Researcher: The target is a winged helix-turn-helix transcriptional regulator from Nocardioides.

Its sequence: MIKVQNISLDPDTRRAWKGQDEVALSRKEFDLVHALITRAGDIVTRDELMRDVWHTSFWTSSKTIDVHLGWVRRKLGDDSRRPHLITTIRGKGLRFEKSEPAA

The starting binder is a nanobody, numbered sequentially rather than by an antibody scheme: EVQLVESGGGLVQAGGSLRLFCAASGFSVRYWNIAWLRQAPGKRREWVALIYYTGSTDYADSVKDRFTISRDNAKNTVSLQMNSLKPEDTAIYFCARKIGSEYDLWGQGTQVTVSS

Co-folded model of the target and the binder:
Amino acid sequence: MIKVQNISLDPDTRRAWKGQDEVALSRKEFDLVHALITRAGDIVTRDELMRDVWHTSFWTSSKTIDVHLGWVRRKLGDDSRRPHLITTIRGKGLRFEKSEPAA
Amino acid sequence: EVQLVESGGGLVQAGGSLRLFCAASGFSVRYWNIAWLRQAPGKRREWVALIYYTGSTDYADSVKDRFTISRDNAKNTVSLQMNSLKPEDTAIYFCARKIGSEYDLWGQGTQVTVSS
Repeated sequence: MIKVQNISLDPDTRRAWKGQDEVALSRKEFDLVHALITRAGDIVTRDELMRDVWHTSFWTSSKTIDVHLGWVRRKLGDDSRRPHLITTIRGKGLRFEKSEPAA
Repeated sequence: EVQLVESGGGLVQAGGSLRLFCAASGFSVRYWNIAWLRQAPGKRREWVALIYYTGSTDYADSVKDRFTISRDNAKNTVSLQMNSLKPEDTAIYFCARKIGSEYDLWGQGTQVTVSS
């Protein structure tokens, strides 16, 4: 089980939790969280995410990442305006935060 | 309950080869990023190689083209093939499970000694 902050992910069973509460993630939502949480604290680029989650090296838009991120944030209780779990680093990618950002 | 156990260390002559194994229990290596690190006497522990759960690999410059990290999902092991060994490769070798810039699980290490 991978655990960062109050999020737990079990890749063997494809199950996820926020604290003690299990969260139902779709296949792509799970794969997105998995790619980010194993690299917590690092920026994962949009190119890496399209390759690793959507299995494509060719795209004209990575908007599918943003759509799935919005769904993941809602399900995990992350705020899209001031996220504490997954931060968008404009022009670079996404970062799963190792700990809550300072106020 | 979760653990990593290294094996395969020993004494080998310079120019020789050795294969290290890292056996995982309590979790499946196929979903995790696993690294090899080493620590020579009196030196800081240094990163050697990394295999991502996706299968991509990365190596320290000092071992590039001589060492190969690989994974056997059926046996739940990660291995390090070390070729063209040098006395400078003498160290205790550790496998570790990587999350971001940190390691949350370590093996006990296996000694590799390369004689001239």

Where does it sit?

Modeller: On a patch spanning the target's M1, I2, P11 and D12, its helical stretch H34 to R39, and its D52 and K98. The binder's CDR1 reaches the N-terminal residues and H34, CDR2 the helix and D52, and CDR3 T38 and K98. All structures and outcomes here are computed predictions, untested by experiment.

Researcher: What does N33R/Y53R do to target engagement?

Modeller: Far weaker engagement is predicted. In CDR1, N33 grazes target T38 and R39, while Y53 in CDR2 rests against target H34 and A35. With both arginines, the binder has no reliable placement. Repulsion from target R39 is plausible, but this design cannot separate the edits.

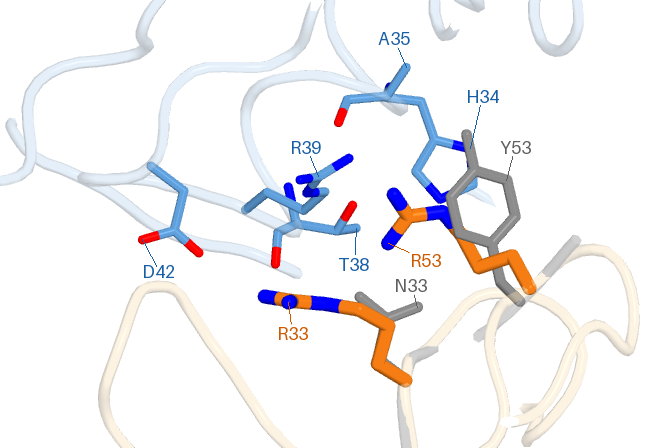
N33R/Y53R laid onto the earlier pose near target H34, A35, T38 and R39, with old side chains gray, new ones orange and target residues blue. These views use one predicted model apiece and draw its polar contacts as dashes; only those that persist from model to model count as bonds in the text.

Researcher: Is I99F beneficial, detrimental or neutral?

Modeller: Strongly detrimental, by prediction. I99 in CDR3 brushes target I2, V4, I37 and T38. Phenylalanine yields no dependable pose, perhaps because its rigid ring is too bulky there.

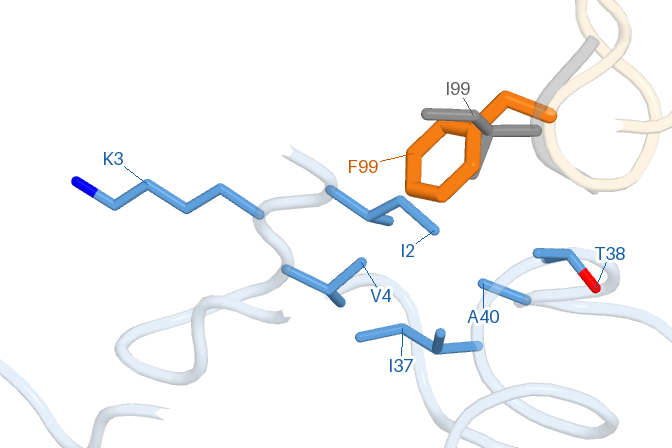
I99F beside target I2, V4, I37 and T38.

Researcher: What affinity change is expected for S28R?

Modeller: None to speak of is expected, so the starting design remains the running best. In CDR1, serine's hydrogen bond to target D12 becomes a salt bridge with packing, apparently an even trade.

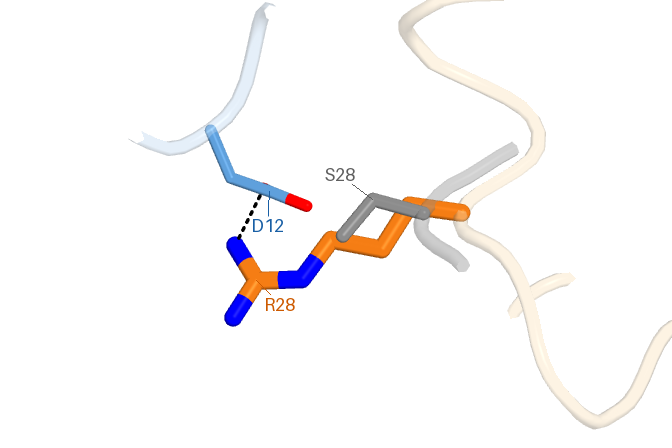
S28R beside target D12.

Researcher: Does Y53V outperform the running best?

Modeller: No, it is predicted to underperform badly. The ring lying against target H34 and A35 is gone, and no clear pose emerges. Valine is probably too short to cover that helical surface.

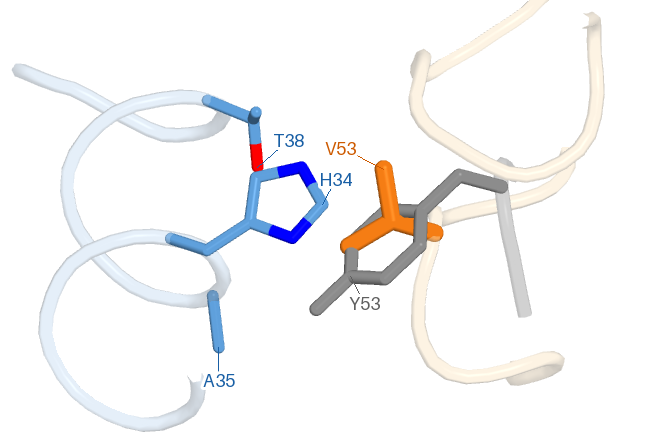
Y53V beside target H34, A35 and T38.

Researcher: Is Y31H/Y53F expected to increase affinity?

Modeller: No change is expected, and neither edit is kept. In CDR1, H31 retains tyrosine's packing on target P11 and D12 and its backbone hydrogen bond to target H34, but stops packing against H34. F53 keeps its helix contacts and adds target T38. Both rings may be adequate substitutes, or their effects may cancel.

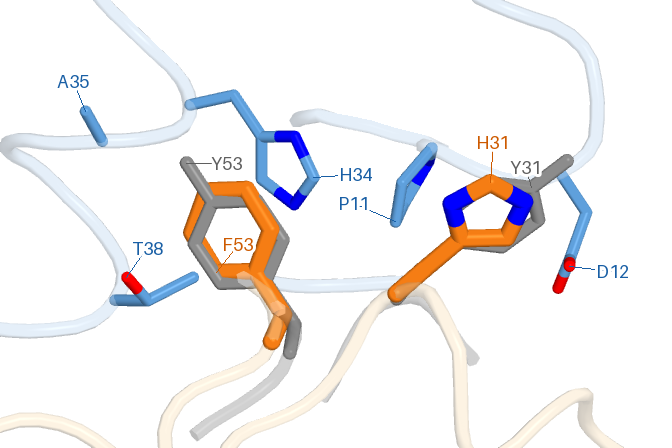
Y31H/Y53F beside target P11, D12, H34, A35 and T38.

Researcher: Predict the consequence of T54H/S101G for engagement.

Modeller: Much weaker engagement is predicted. T54 in CDR2 leans on target D52, and S101 in CDR3 hydrogen-bonds to target K98. The variant cannot be placed confidently; the larger histidine, the missing serine hydroxyl or both could be responsible.

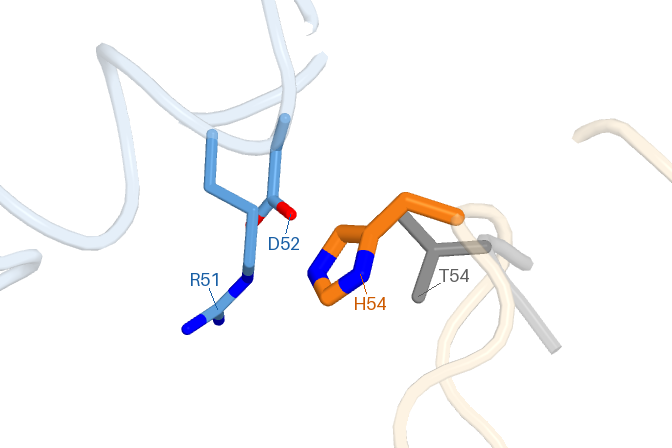
T54H beside target R51 and D52.

Researcher: Which label fits N33R alone: beneficial, detrimental or neutral?

Modeller: Severely detrimental in the prediction, even with Y53 intact. Asparagine's light touch on target T38 and R39 gives way to an uncertain pose. A long, positive side chain probably fits poorly here.

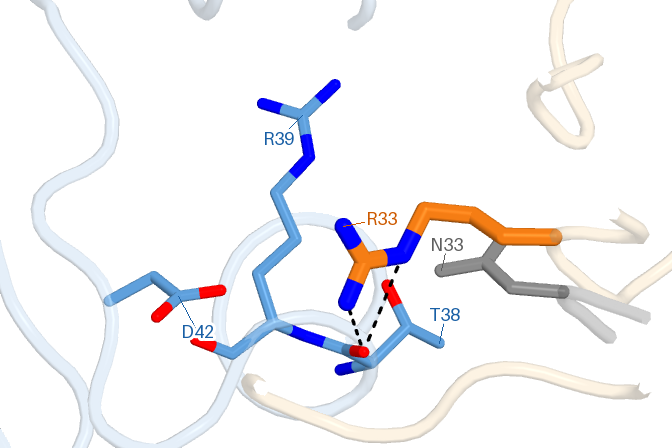
N33R beside target T38, R39 and D42.

Researcher: How should affinity change with G100S?

Modeller: An increase is predicted, making this the running best. In CDR3, serine preserves glycine's backbone-to-backbone hydrogen bond with target T38, and also packs against target A40 and hydrogen-bonds to its backbone, which may explain the gain. Elsewhere, binder W32 gains a hydrogen bond to target D12, while binder Y31 stops packing against target H34.

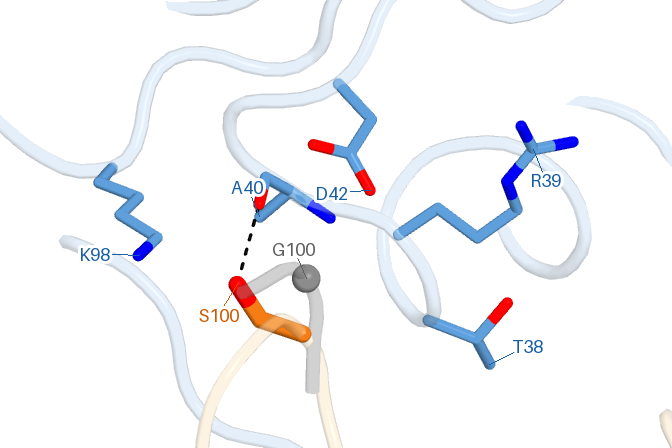
G100S beside target T38, R39 and A40.

Researcher: Does T54K/S101L outperform that design?

Modeller: No, its modelled binding is far worse. The edits replace threonine against target D52 and the serine bonded to target K98, leaving no credible pose. Lysine could in principle pair with aspartate, but no benefit shows alongside a leucine whose side chain cannot hydrogen-bond.

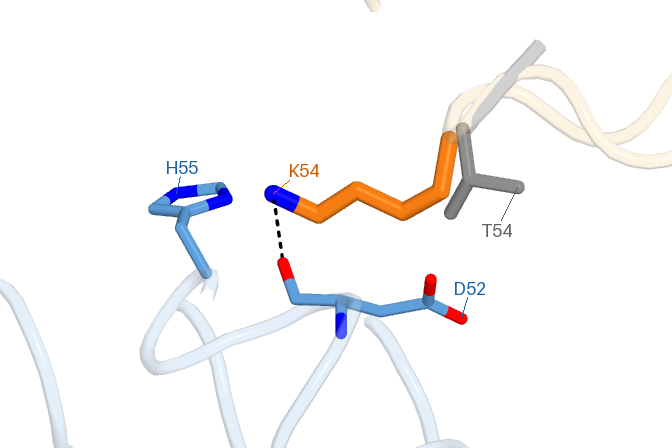
T54K beside target D52 and H55.

Researcher: Should S100F increase affinity?

Modeller: No, a large decrease is expected. Serine fits against target T38 and A40, whereas phenylalanine leaves the placement unresolved. Since glycine also lacks the hydroxyl and is tolerated, bulk is the likelier problem.

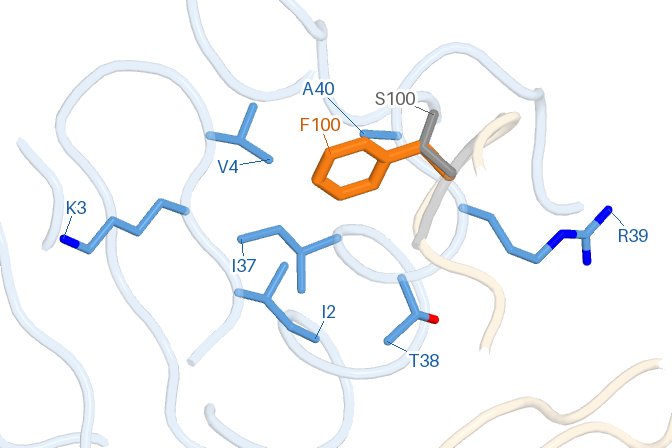
S100F beside target I37, T38, R39 and A40.

Researcher: What follows for engagement from W32Y?

Modeller: Stronger engagement is predicted, and Y32 joins S100 in the running best. This CDR1 tryptophan contacts target M1, I2 and P11 and hydrogen-bonds to target D12. Tyrosine stays against I2 and P11 and bonds to M1's backbone instead, while binder Y31 regains its packing on target H34. The smaller ring may let the loop settle better.

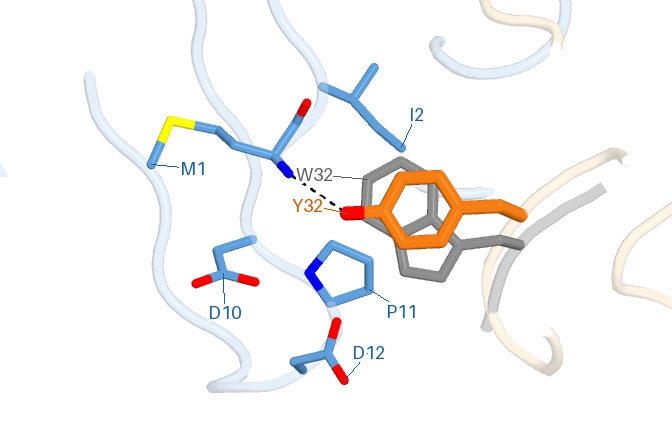
W32Y beside target M1, I2, P11 and D12.

Researcher: Would you call F27R beneficial, detrimental or neutral?

Modeller: Highly detrimental, as computed. F27 in CDR1 only skims target D12, and arginine forms salt bridges with target D10 and D12. Those contacts do not explain the loss; the phenylalanine may support the loop's own shape.

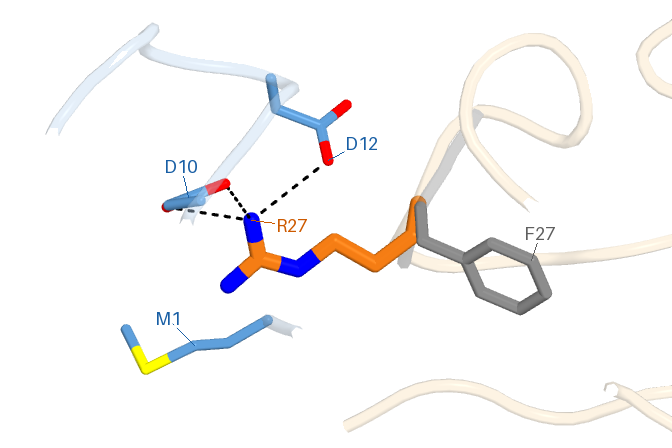
F27R beside target M1, D10 and D12.

Researcher: What is the expected affinity change for Y31E/T54S?

Modeller: A steep predicted decrease. Y31 covers target P11, D12 and H34, and T54 meets target D52, but the variant finds no settled position. Glutamate removes a ring and brings negative charge near target D12, though threonine's lost methyl could matter too.

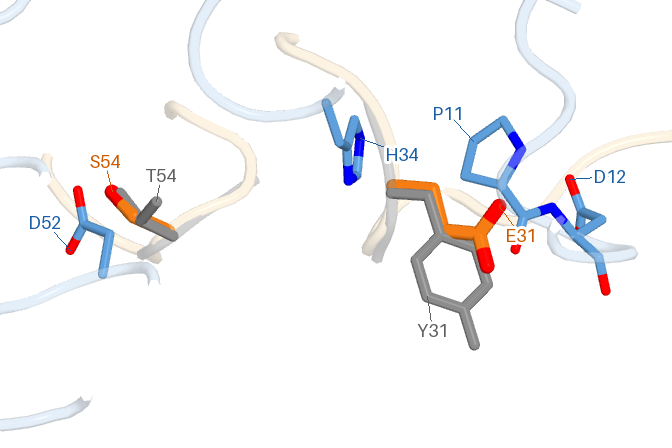
Y31E/T54S laid onto the earlier pose near target P11, D12, H34 and D52.

Researcher: Does N33D/Y52R outperform the running best?

Modeller: Yes, it is predicted to bind better, and both edits are kept. D33 still grazes target T38 but no longer target R39. In CDR2, binder R52 packs against R39 as tyrosine does, now with like charges close together. The contacts do not explain the improvement, and neither edit can be credited alone.

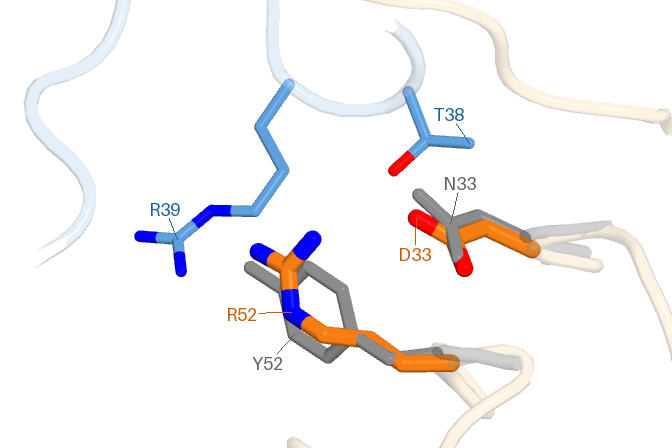
N33D/Y52R beside target T38 and R39.

Researcher: Is Y32F/S100L expected to raise affinity?

Modeller: No, a sharp drop is expected. The edits remove the hydroxyls that bond to the target backbone at M1 and A40, and no trustworthy pose remains. Leucine may also crowd position 100, but the effects are not separated.

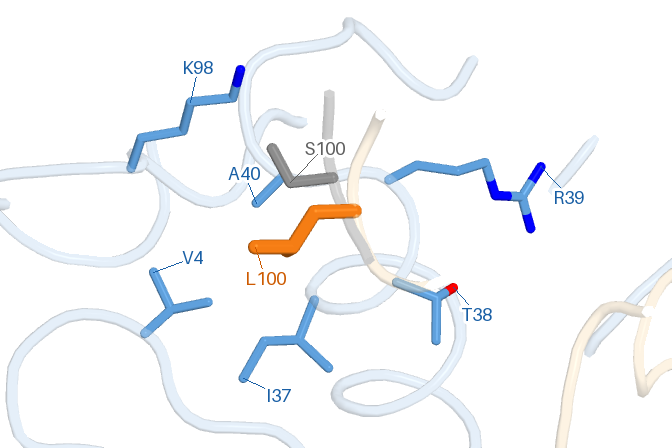
S100L beside target I37, T38, R39 and A40.

Researcher: How does T57I/S100G affect engagement?

Modeller: Stronger engagement is predicted, and both edits are carried forward. Neither threonine nor isoleucine at CDR2 position 57 touches the target consistently. Restored G100 keeps the backbone bond to target T38 and gives up target A40, while binder Y32 now packs against target M1 and binder D33 against T38. The loops may seat more closely, through either edit.

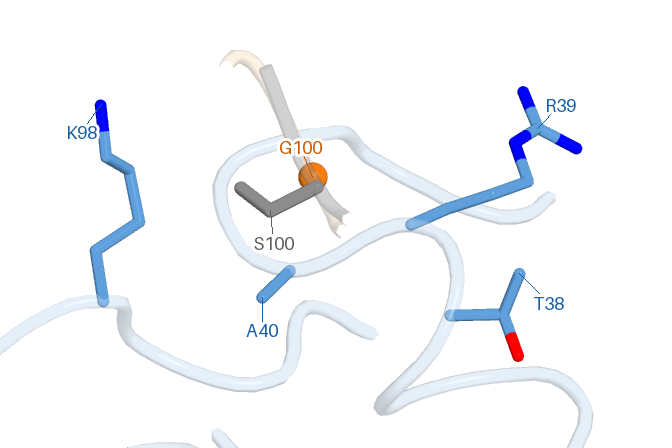
S100G beside target T38, R39 and A40.

Researcher: On this background, does Y53V outperform the running best?

Modeller: No, predicted binding is again far worse. Y53 lies across target H34, A35 and T38 and hydrogen-bonds to A35's backbone; valine scarcely reaches H34 and T38. The packing just gained by binder Y32 and D33 also disappears, suggesting that the ring steadies the wider interface.

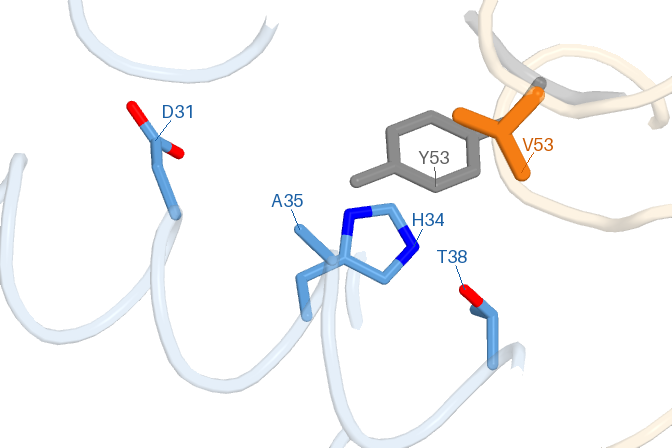
Y53V beside target H34, A35 and T38.

Researcher: Which design is best overall?

Modeller: The one carrying W32Y/N33D/Y52R/T57I, with position 100 back at glycine. It is predicted to bind far better than the start, with a confidently modelled interface.

Its sequence: EVQLVESGGGLVQAGGSLRLFCAASGFSVRYYDIAWLRQAPGKRREWVALIRYTGSIDYADSVKDRFTISRDNAKNTVSLQMNSLKPEDTAIYFCARKIGSEYDLWGQGTQVTVSS

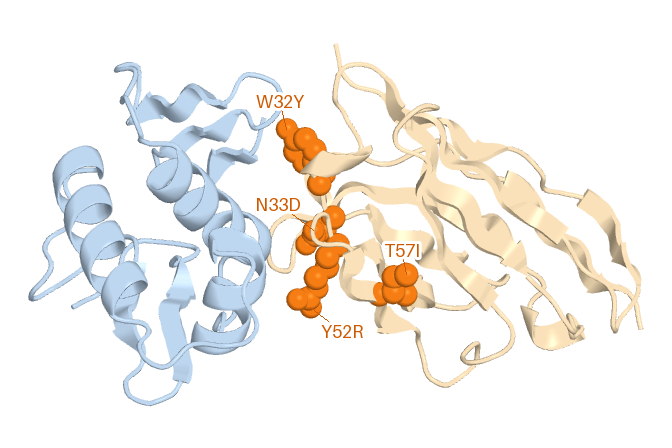
The whole final complex, with the target pale blue, the binder pale orange and side chains that differ from the start as orange spheres.

Researcher: What does this target want from a binder?

Modeller: The predictions favor aromatic rings on its helix and N-terminal region: binder position 53 over target H34, A35 and T38, position 31 over target P11, D12 and H34, and tyrosine at 32 against target M1, I2 and P11. They favor glycine or serine at binder position 100, whose backbone bonds to target T38. Binder D33 and R52 are favored as a pair beside target T38 and R39, while I57 is supported only together with G100.

Polar residues complete the modelled interface: binder S28 at target D12, T54 at target D52, and S101 and E102 forming a hydrogen bond and a salt bridge with target K98.

In the binder, the predictions argue against valine at 53, phenylalanine at 99, bulk at 100, arginine at 27 or 33, and replacing T54 and S101 together. Added salt bridges to target D10 or D12 bring no predicted gain, so fit appears to matter more here than extra charge pairing.